A phenylalanine in a target loop stood out at this site, lying against both a strand and the helix of a 69-residue minibinder. The target was an NTF2 fold immunity protein domain-containing protein from Volucribacter amazonae, possibly a single domain of it. All structures and binding changes described here were computed, and none was measured in the laboratory.

Target sequence: MEKESLNKHSTTNDEQQVKNIIIEFTNVMNKWEKKFCRNSSDPKLAIEIKDIFDKYCTKKDRKYGRPNALSAGDPPEYDVKHNIIEKIEKEKNKFIVYIQQTNRFKQLYRIFVVKNRDKQFKIDRKERFSSPDNKWERVGL

Starting binder: MRLRARFVFETAEGYRRFIVLFSDDPEELLKILEYYMRELERLLRENGSPEDEERLKELKEEVVREILQ

That phenylalanine was F105. Nearby, the binder's second strand paired with the target backbone at L70, A72 and D74, while its helix ran from target Y64 to P132. Each mutant was compared with the parent sequence, the best design up to that point.

## Mutant 1

R42M and E46D gave a binder predicted to be on par with the parent sequence. On the helix, M42 gave up a salt bridge to target E137 and made a backbone hydrogen bond with target R128. The shorter D46 still paired with R128. The E137 bridge therefore seemed dispensable.

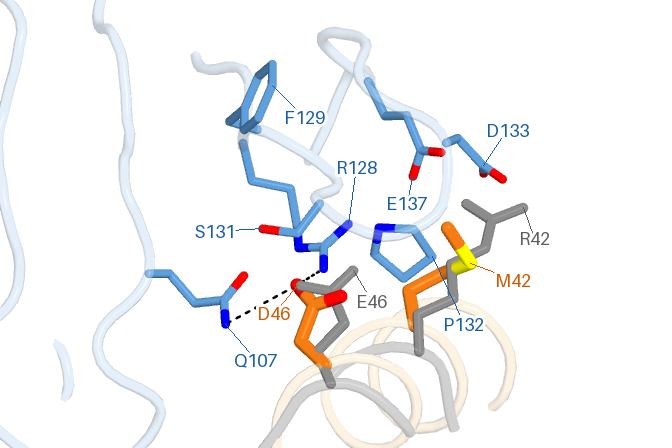
E46D and R42M near target R128, P132 and E137, with old side chains gray, new ones orange and target residues blue. Each close-up shows one of several predicted models, with close polar atoms joined by dashes; only those that persist from model to model count as bonds in the text.

## Mutant 2

The mutant carrying Y35F and L44I underperformed the parent sequence in predicted binding. Both helix positions kept their packing, F35 on target Y64 and I44 on target F105. Removing the tyrosine hydroxyl eliminated a hydrogen bond to the backbone of target G140. That may have contributed, but so may the β-branched isoleucine, which suits helices less well than leucine.

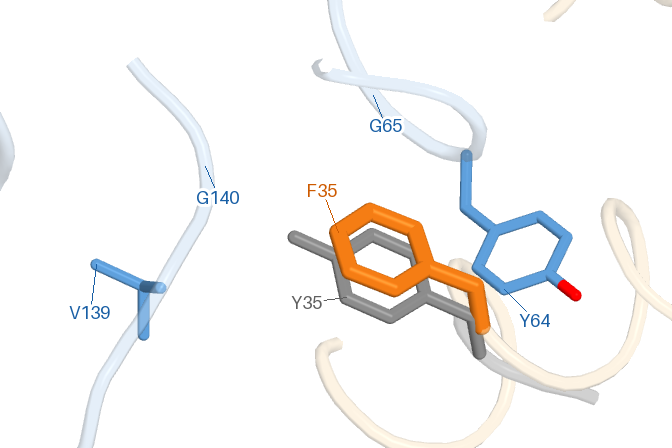
Y35F beside target Y64, G65 and G140.

## Mutant 3

Introduced together, R6E and R16E produced a predicted loss in binding. Position 6, on the first strand, lost its hydrogen bond to target S41. On the second strand, E16 preserved the backbone pairing with target D74 but replaced a salt bridge with two neighboring negative charges. Repulsion was a plausible cause, although neither mutation was tested alone.

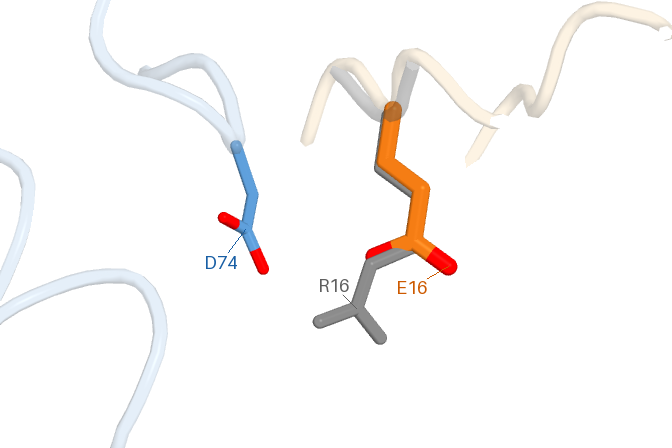
R16E beside target D74.

## Mutant 4

With E13R and I32K, the binder was predicted to hold the target more tightly. Like isoleucine, K32 packed on target Y64, but it also hydrogen-bonded to the backbone of target N68. Lysine suits such a place because its hydrocarbon stem ends in a donor group. Loop position 13 made no stable contact before or after, though a longer-range charge effect remained possible. Both mutations entered the parent sequence.

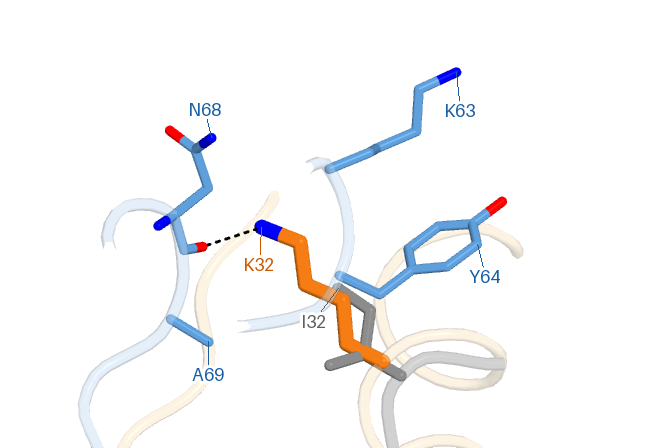
I32K beside target Y64 and N68.

## Mutant 5

R17F and N47M left predicted binding about the same. On the second strand, R17 had bonded to target S71 and E77 while lying near the positive target residues R66 and R104. F17 exchanged this mixed environment for packing on target F105. On the helix, M47 still touched F105 but lost the hydrogen bond to its backbone. Gains and losses may have canceled.

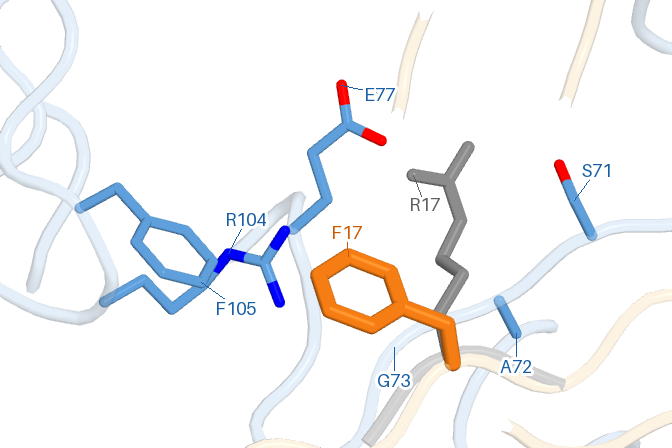
R17F among target S71, E77, R104 and F105.

## Mutant 6

The computed effect of Y15F and Y36F on binding was neutral. Strand residue F15 extended its packing from target R104 to P75 and F105. On the helix, the binder's F36 stayed against target G65, A69 and S71 but lost a hydrogen bond to the R66 backbone. Neither hydroxyl appeared essential in this background.

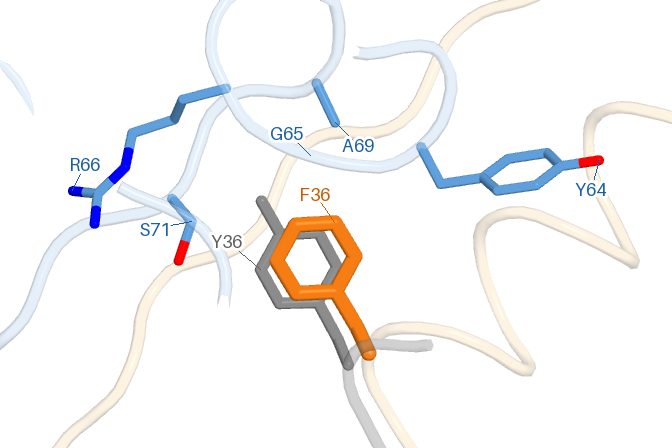
Y36F among target G65, R66, A69 and S71.

## Mutant 7

R17N with E46L was likely to bind about as well as the parent sequence. N17 hydrogen-bonded to target R104. L46 merely packed on target R128, giving up glutamate's salt bridge and hydrogen bonds. Binder E39 now paired with R128, perhaps compensating.

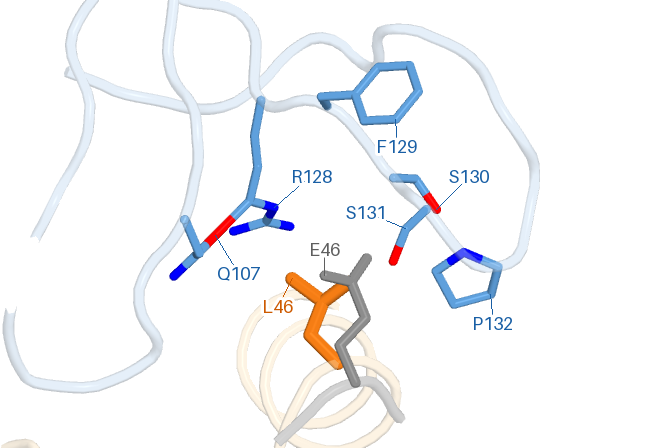
E46L near target Q107, R128, S131 and P132.

## Mutant 8

The mutant carrying E46D and N47Y matched the parent sequence in modelled binding. D46 lost the bridge to target R128 and hydrogen-bonded to target S130. The large Y47 spread across target F105, K106, Q107 and R128 and bonded to the backbone of L108 and F129. This broader contact brought no evident net benefit.

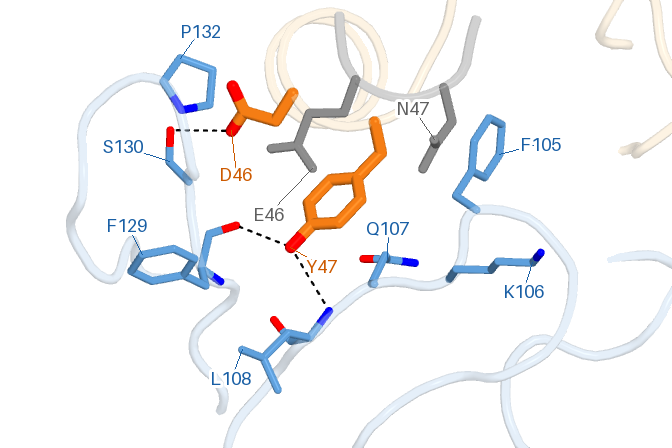
N47Y and E46D near target F105, Q107, F129 and S130.

## Mutant 9

Introduced into the parent sequence, R17Y and Y36H produced a predicted gain in binding. Y17 packed on target R104 and hydrogen-bonded to it, removing a positive charge from beside that arginine at the cost of the bridge to target E77. The earlier F17 had not engaged R104, and N17 had offered only the hydrogen bond, so combining a ring with a polar group may have helped.

The smaller H36 kept contact with target A69 and moved its backbone hydrogen bond from target R66 to Y64. Elsewhere, binder R13 settled against target F105. The gain could not be assigned to either mutation, and both were carried forward.

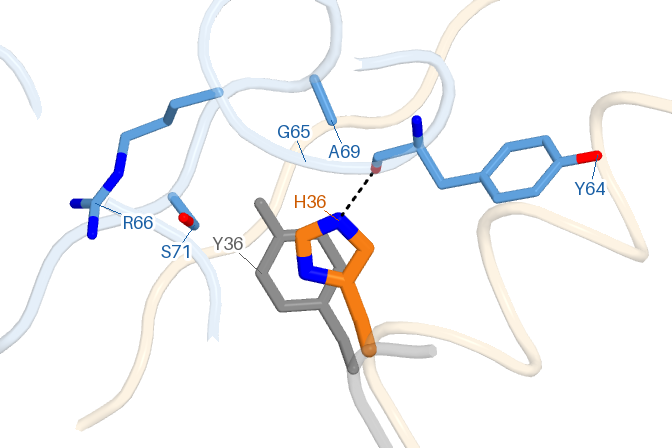
Y36H among target Y64, R66 and A69.

## Mutant 10

With H36S and E39L, the binder was expected to bind much like the new parent sequence. The small S36 had no lasting target contact. On the same helix, L39 kept the packing on target V139 but lost a hydrogen bond to the G140 backbone. This tolerance hinted that position 17 had mattered more than position 36 in the preceding gain.

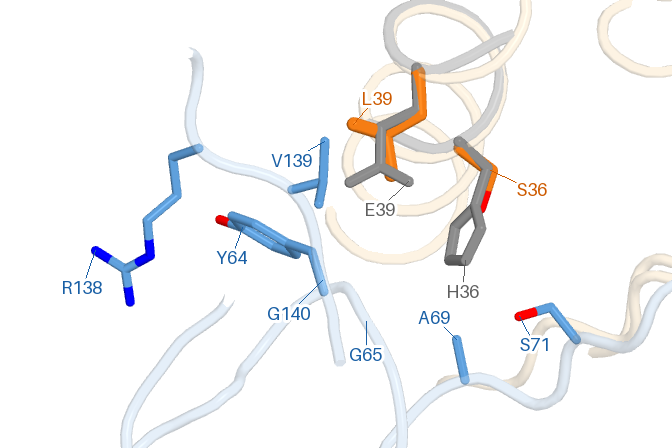
E39L and H36S near target Y64, A69, V139 and G140.

## Mutant 11

K31I and E39D left computed binding essentially unaffected. Helix residue I31 packed on target Y64 as lysine had, suggesting that hydrocarbon contact sufficed there. D39 left target V139 and G140 to pair with target R128, while binder E46 lost its own bridge to that arginine. One acid had apparently replaced another.

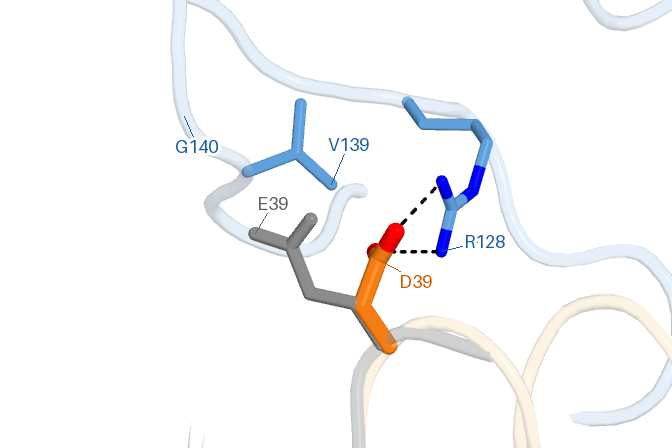
E39D near target R128, V139 and G140.

## Mutant 12

The predicted effect of H36Q and E46D was neutral. Glutamine reproduced histidine's hydrogen bond to the target Y64 backbone, though not its packing on A69. D46 retained the salt bridge to target R128 and bonded to S130 instead of S131, but lay near the like charge of target E137.

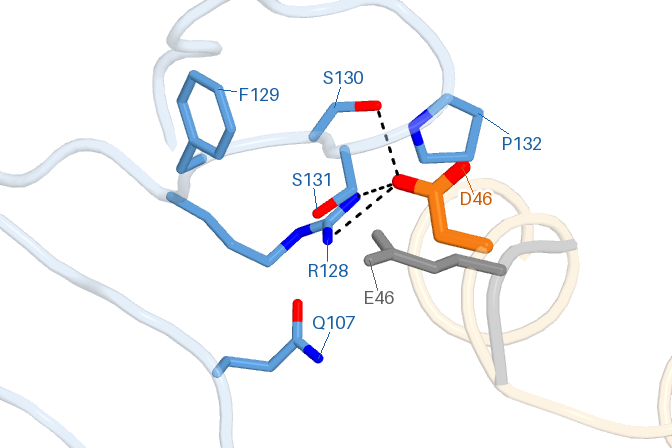
E46D near target R128, S130, S131 and P132.

## Mutant 13

R6M and K32T made a likely poorer binder than the parent sequence. M6 only grazed target S40 and S41, losing arginine's hydrogen bond. T32 packed on target Y64 but no longer reached the N68 backbone, and binder F22 lost contact with target N68 and A69. The changes at N68 reversed those of mutant 4, implicating K32 without isolating it.

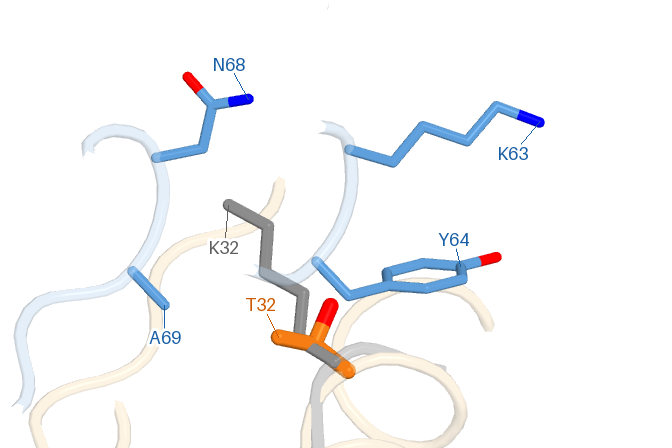
K32T beside target Y64 and N68.

## Mutant 14

The mutant carrying R13Q and R42Q equaled the parent sequence in predicted binding. Q13 packed on target F105 as arginine had, so a positive charge seemed unnecessary there. Q42 lost the salt bridge to target E137 and made only glancing contact, in agreement with the tolerance of M42.

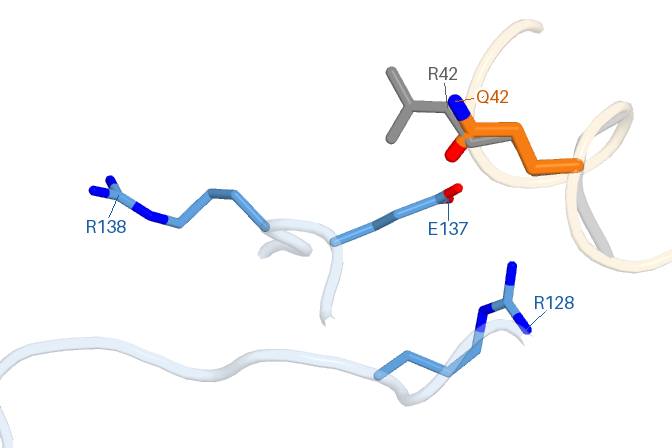
R42Q near target R128 and E137.

## Mutant 15

Together, E39A and E46L produced no net change in predicted binding. A39 lost its hold on target V139 and G140, while L46 packed on target R128, S130 and P132. Neither could form a salt bridge, although binder R42 gained one with target D133. Binder Y35 also lost its hydrogen bond to G140, weakening the case that this bond alone explained mutant 2.

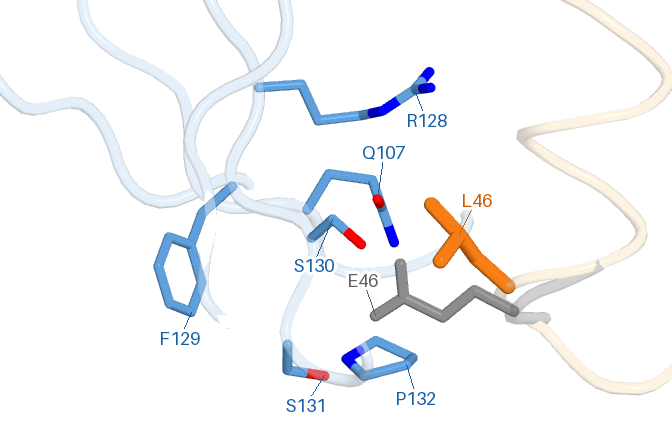
E46L near target R128, S130 and P132.

## Mutant 16

With R6Q and F18H, the binder was modelled to bind about as tightly as the parent sequence. H18 preserved the packing on target F36 and C37 and the strand pairing with A72. Q6 lost the hydrogen bond to target S41, and binder R16 lost its bridge to target D74. Both seemed dispensable, pointing toward K32T and the repulsion from R16E as the likelier causes of the earlier losses.

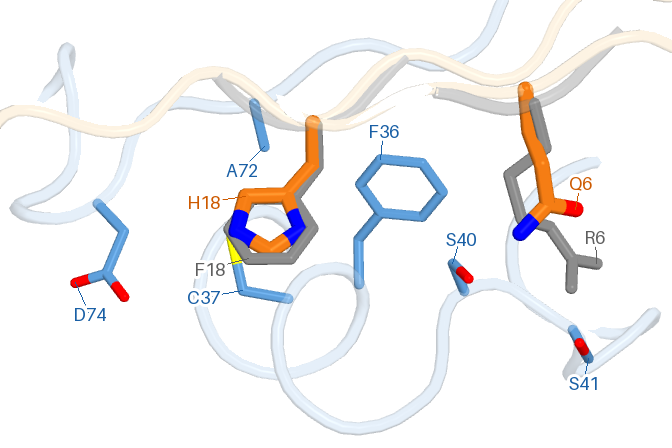
F18H and R6Q near target F36, C37, S41 and A72.

## Mutant 17

F18Y and E46Q left expected binding about unchanged. Y18 maintained the ring contact with target F36 and C37. Uncharged Q46 exchanged the bridge to target R128 for hydrogen bonds to target Q107 and the F129 backbone, again suggesting that this position accepted varied chemistry.

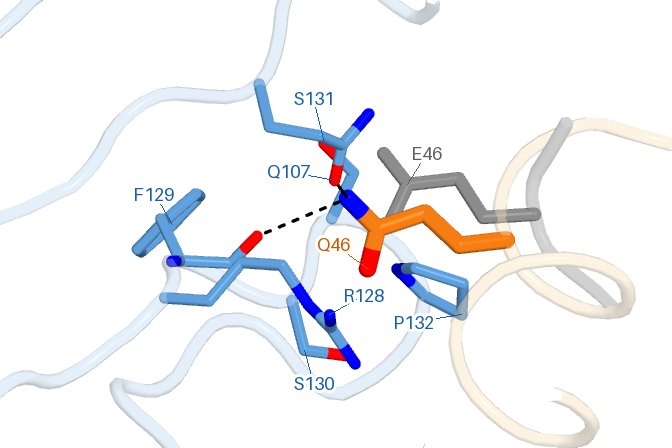
E46Q near target Q107, R128, F129 and P132.

## The resulting design

The best design was mutant 9, which carried E13R, R17Y, I32K and Y36H. It was predicted to bind better than the starting binder, with a confidently modelled interface.

Final binder: MRLRARFVFETARGYRYFIVLFSDDPEELLKKLEYHMRELERLLRENGSPEDEERLKELKEEVVREILQ

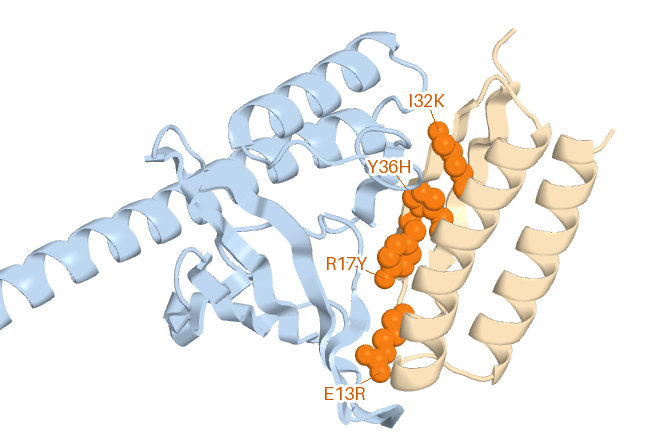
The final complex, with the target pale blue, the binder pale orange and side chains differing from the start as orange spheres.

The predictions favored an interface built on binder positions 16, 18 and 20, paired with the target backbone from L70 to D74. Position 18 accepted each ring tried against target F36 and C37. Tyrosine at 17, against target R104, and lysine at 32, spanning target Y64 and N68, were the likeliest sources of improvement, although each arrived with a second mutation. Binder positions 11, 13, 15, 43 and 47 packed around target F105, and positions 31 and 35 added hydrocarbon contact with target Y64.

Binder positions 36, 39, 42 and 46 tolerated varied side chains, and their individual salt bridges and hydrogen bonds appeared replaceable. The predictions argued against an acid at position 16 beside target D74, a short side chain at 32, and the combination of Y35F with L44I.